The target is a bacterial NAD(P)H-dependent oxidoreductase: MKKILVFSTSNSKNSINQKFAKYVANLIPNIKTTLLDINDFEMPIYSIDRENTYGIHPLAHDFKKNVKGHDALIISLAEHNGAYTAAFKNIFDWISRINDGSIWYDKPILLLSTSPGPRGAKTVLNTAKVTFGLMSKGEVTPFSLPEFNKNFDTNTGITDTLLKNELDKCITNFTNSI

The starting binder is an antibody Fv: VH: EVQLVESGGGLVKPGGSLKLSCTASGFTVSSYAMSWVRQTPEKRLEWVAFITLKGDKTYYPDTVKGRFTISRDNAENTLYLQMSSLKSEDTAIYYCARANGGPLDYWGLGTTLTVSS VL: DIQMTQSPSSLSASLGGRVTITCKASQDIKKLLAWYQHKPGKGPRLLIHYAKTLAPGIPSRFSGSGSGRDYSFSISNLEPEDVATYYCLQDLDLYSFGAGTKLELK

None of these binders has been made or tested, so every structure and binding effect is a prediction.

The first step is L:T53→L in CDR-L2 (H: and L: mark the binder's heavy and light chains, each numbered sequentially; target residues have no prefix). It is predicted to bind more weakly than the starting design, our template, meaning the best design so far. The threonine rests against the target's L59, while the leucine variant has no reliable pose. Added hydrophobicity alone apparently does not improve this contact.

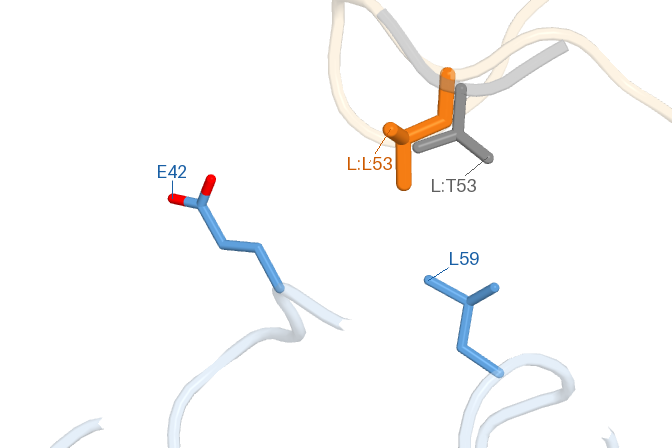
L:T53→L beside the target's E42 and L59, with the old side chain gray, the new one orange and target residues blue. Only one of the repeated predictions is pictured each time, with dashes for its possible hydrogen bonds; the text follows the consensus of the predictions, so the two can differ.

Next comes H:G102→K in CDR-H3, which scores far below the template. The glycine only grazes the target's R50 and Y54, and the model cannot place the variant with confidence. A long, positive side chain may crowd this spot or be repelled by R50.

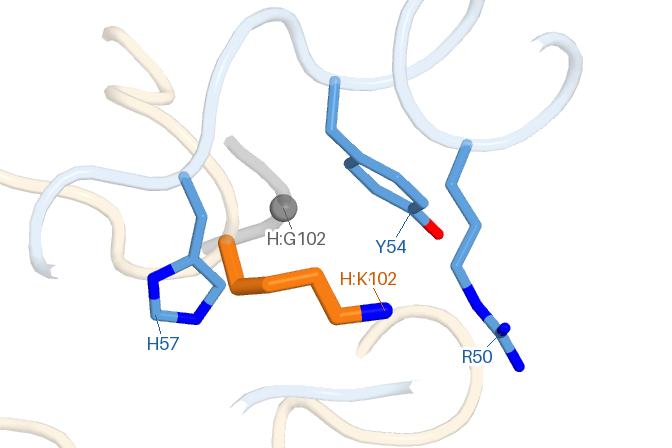
H:G102→K with the target's R50, Y54 and H57.

The third step pairs H:G101→A in CDR-H3 with L:L92→W in CDR-L3, and the result is much less likely to bind, by the model. The backbone of H:G101 hydrogen-bonds to the target's R50 and to the backbone of Y54, whereas L:L92 just brushes those residues. A methyl group might disturb the bonds, or tryptophan might be too bulky. The variant's pose is uncertain, and neither replacement can be blamed separately.

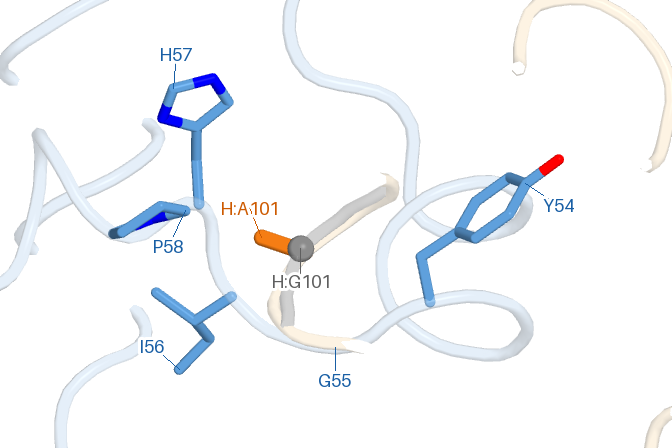
H:G101→A, laid onto the template's pose, with the target's Y54 through P58.

With H:L53→K in CDR-H2, predicted binding is much weaker. The leucine makes only glancing contact with the target's N52, T53 and G55, which hardly explains so large a loss. No dependable pose emerges for the lysine, though its charge may be unwelcome here.

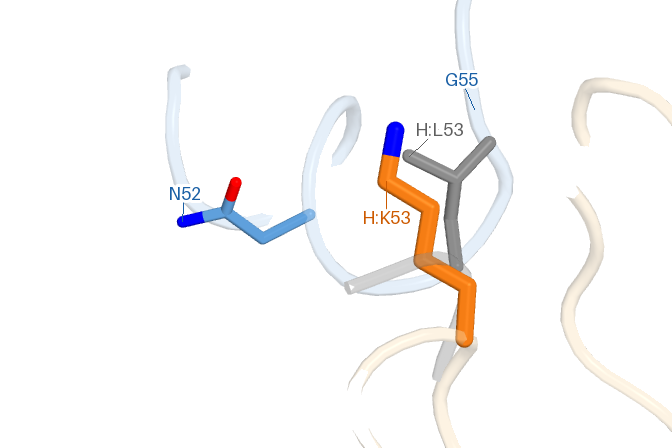
H:L53→K near the target's N52 and G55.

Step five combines L:K31→R in CDR-L1 with L:T53→S and scores below the template. The lysine forms a salt bridge with the target's E42, and the threonine touches L59. Arginine keeps the charge but changes its geometry, while serine gives up a methyl group. Either could matter, and the new contacts are unresolved.

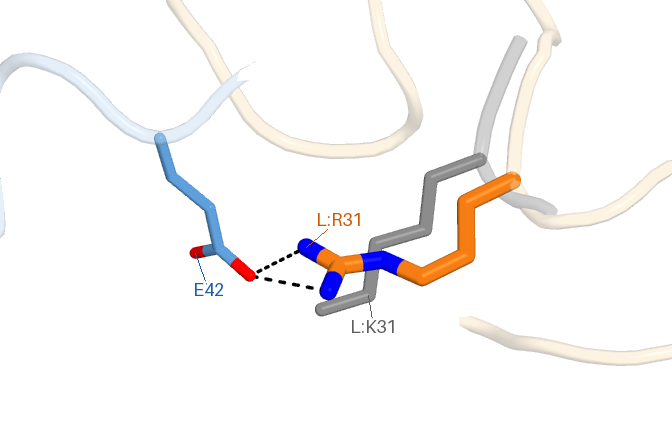
L:K31→R beside the target's E42.

The replacement H:L53→R makes the design far less likely to bind, by the model. Leucine's light contact with the target's N52, T53 and G55 again gives way to an uncertain pose. The target's acidic E51 is nearby, yet both lysine and arginine fare badly, suggesting that a neighboring opposite charge is not enough to make a positive side chain fit.

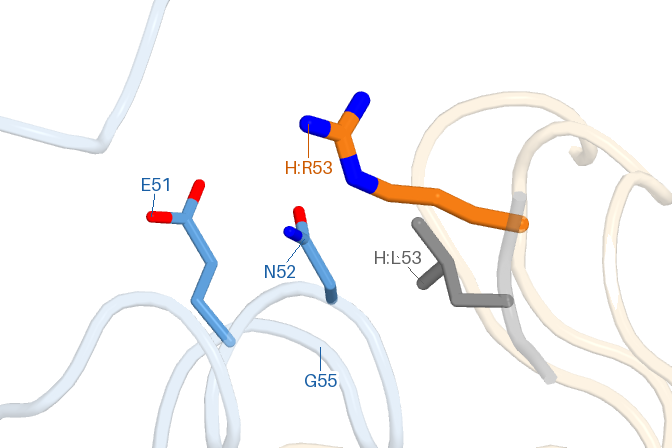
H:L53→R with the target's E51, N52 and G55.

One position earlier in CDR-H2, H:T52→Y scores far below the template. The compact threonine sits against the target's T53. The tyrosine variant cannot be placed reliably, but a plausible reading is that its ring needs more room than this contact offers.

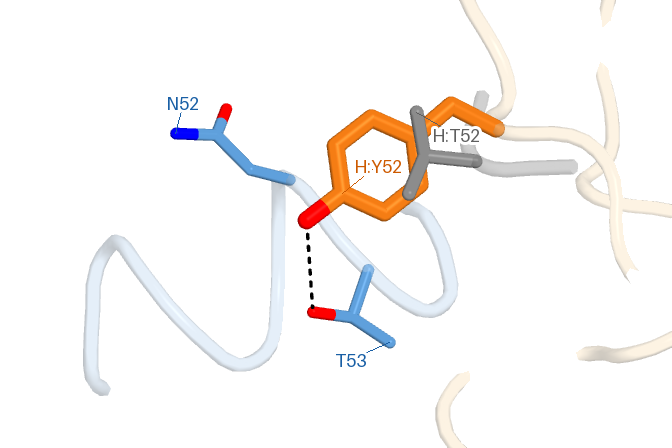
H:T52→Y near the target's N52 and T53.

Step eight, H:F50→I in CDR-H2, is predicted to bind much more weakly. The phenylalanine lies against the target's T53 and Y54, and no trustworthy contacts are available for its substitute. Isoleucine is also hydrophobic, but it is shorter and branched, so the ring's reach and flat face probably matter.

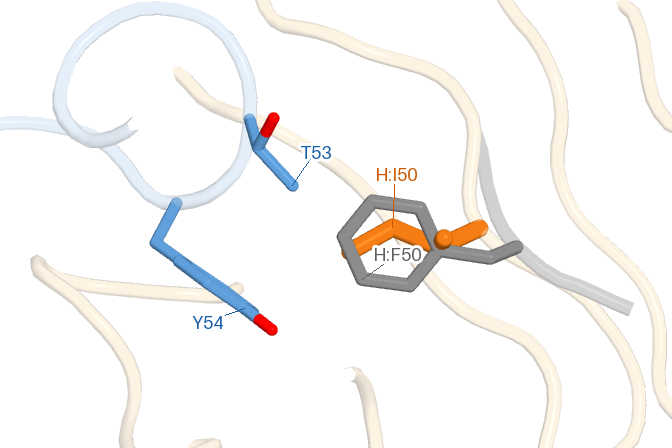
H:F50→I beside the target's T53 and Y54.

In CDR-L1, L:L32→Q falls far below the template. The leucine nestles against the target's P44 and R50, where a proline ring and an arginine's carbon stem offer nonpolar surface. The variant has no settled pose. Its amide may have to shed water there without finding hydrogen bonds in return.

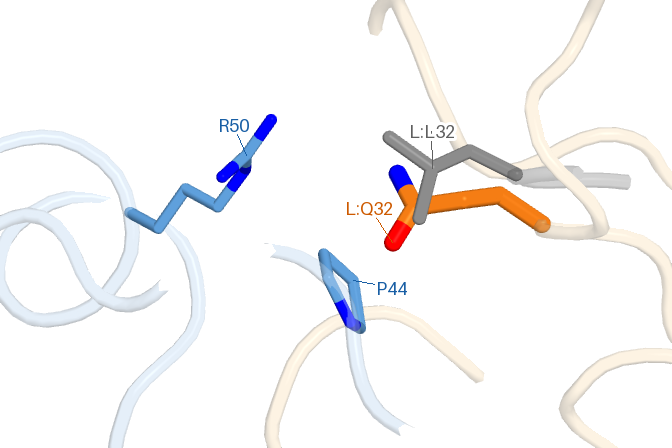
L:L32→Q with the target's P44 and R50.

Step ten is L:T53→W, and this design is predicted to bind much more tightly. Where threonine packs only against the target's L59, tryptophan covers D40, E42 and L59 and hydrogen-bonds to the backbone of E42. The indole supplies both a broad surface and an NH donor, a combination that neither leucine nor serine offers and that may explain the gain. This design becomes the template.

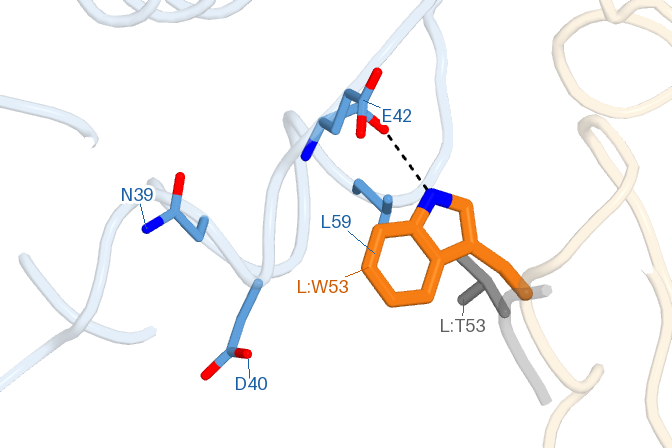
L:T53→W among the target's N39, D40, E42 and L59.

On this new template, H:F50→D is far less likely to bind, by the model. The ring that meets the target's T53 and Y54 is gone, and the pose becomes doubtful. Aspartate is short and costly to bury. Together with the isoleucine result, this points to a need for aromatic packing.

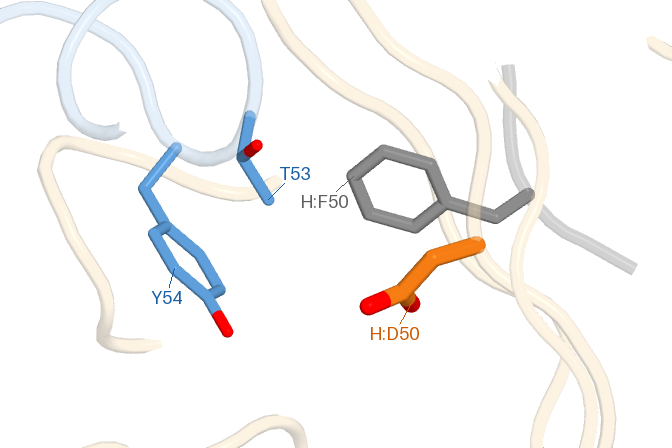
H:F50→D beside the target's T53 and Y54.

L:L94→Y, in CDR-L3, scores far below the template. The leucine hydrogen-bonds to the target's Y54 through its backbone, which tyrosine could in principle do too, so that contact alone does not explain the loss. The larger side chain may shift the loop, though there is no firm pose to confirm it.

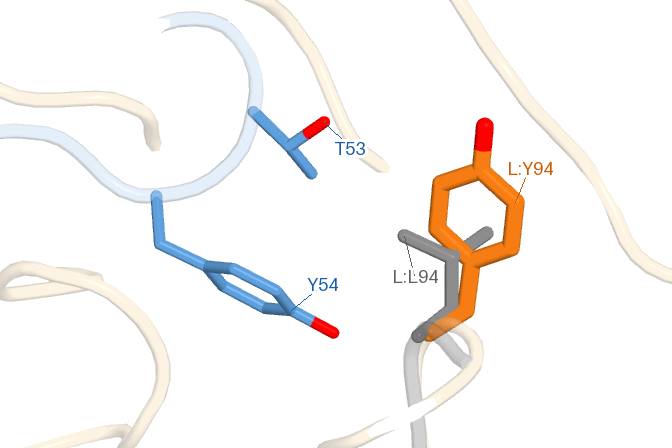
L:L94→Y, laid onto the template's pose, with the target's T53 and Y54.

Its neighbor is replaced next, L:Y95→K, and predicted binding is much weaker. The tyrosine leans on the target's Y54, while the lysine variant's placement is unclear. Trading a ring for a flexible, charged chain probably removes part of the enclosure around Y54.

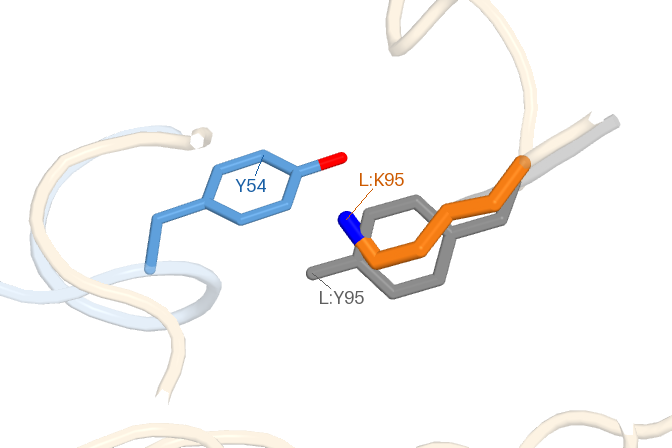
L:Y95→K next to the target's Y54.

Step fourteen, H:L53→Y, scores above the template. In place of leucine's faint contacts, the tyrosine makes backbone-to-backbone hydrogen bonds with the target's N52 and T53 and packs against Y54 and G55. H:K54 also gains a backbone bond to N52, and H:T52 regains the contact with the target's T53 seen in the starting design. The uncharged ring seems to help seat the whole loop in a way that lysine and arginine do not. It joins L:W53 in the template.

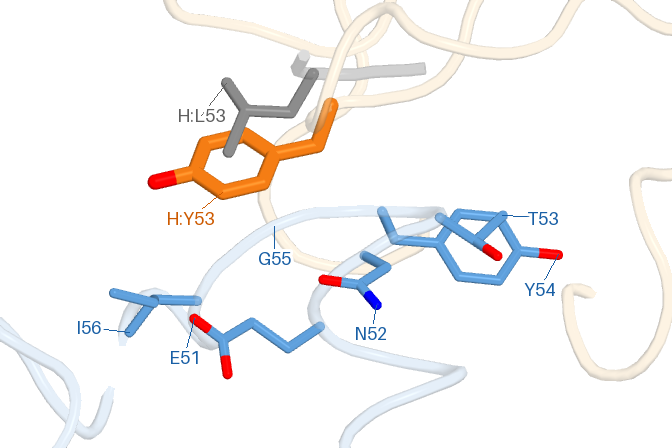
H:L53→Y along the target's E51 through I56.

Step fifteen makes two replacements in CDR-H2, H:T52→S and H:G55→F, and the pair is predicted to bind more tightly. Serine preserves threonine's contact with the target's T53, consistent with a preference for small residues there. Phenylalanine reaches the target's N52, where glycine has no lasting contact, while H:Y53 loses its packing against Y54. The added aromatic surface may outweigh that loss, but neither replacement is tested alone, so the gain belongs to the pair. Both are kept.

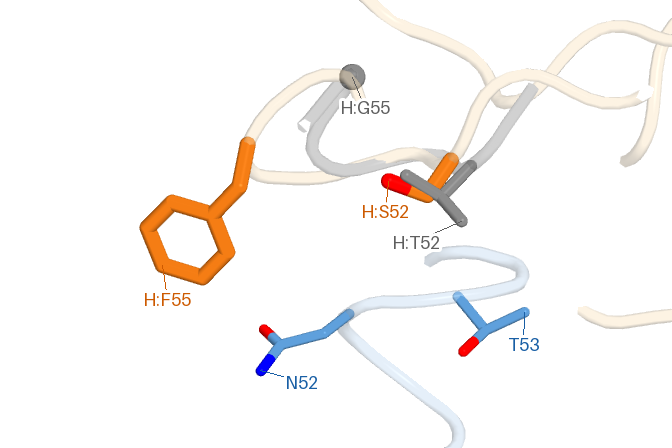
H:T52→S and H:G55→F with the target's N52 and T53.

The best design overall carries L:T53→W, H:L53→Y, H:T52→S and H:G55→F, and scores far above the starting design. Its sequence is: VH: EVQLVESGGGLVKPGGSLKLSCTASGFTVSSYAMSWVRQTPEKRLEWVAFISYKFDKTYYPDTVKGRFTISRDNAENTLYLQMSSLKSEDTAIYYCARANGGPLDYWGLGTTLTVSS VL: DIQMTQSPSSLSASLGGRVTITCKASQDIKKLLAWYQHKPGKGPRLLIHYAKWLAPGIPSRFSGSGSGRDYSFSISNLEPEDVATYYCLQDLDLYSFGAGTKLELK

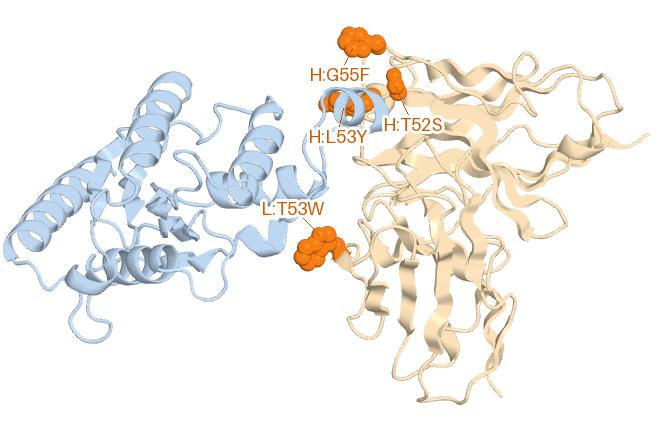
The final complex, with the target pale blue, the binder pale orange and the side chains that differ from the start as orange spheres.

The predictions favor a binder that closely surrounds the target's Y54 and R50. Y54 is met by the aromatic rings of H:F50 and L:Y95, the small H:A33, and backbone hydrogen bonds from H:G101, L:D91 and L:L94. R50 pairs with the acidic L:D91, while the nonpolar L:L32 covers both R50 and P44. Nearby, L:K31 and L:K52 provide positive partners for the target's E42, and the ring of L:Y50 lies across E42, M43 and P44.

The predicted gains lie on either side of this core. One side favors tryptophan at L:53, spanning the target's D40 and L59 and bonding to the backbone of E42. The other favors tyrosine at H:53, with the loop's backbone bonded to the target's N52 and T53, plus the combination of a small serine at H:52 and phenylalanine at H:55.

By the model, the changes to avoid are positive charge at H:53 or H:102, loss of the rings at H:50 or L:95, a polar amide at L:32, and tyrosine at H:52 or L:94. Enlarging H:G101 and L:L92 together is also disfavored. Extra aromatic surface appears useful where it can reach the margins of the site while leaving the fit around Y54 and R50 intact.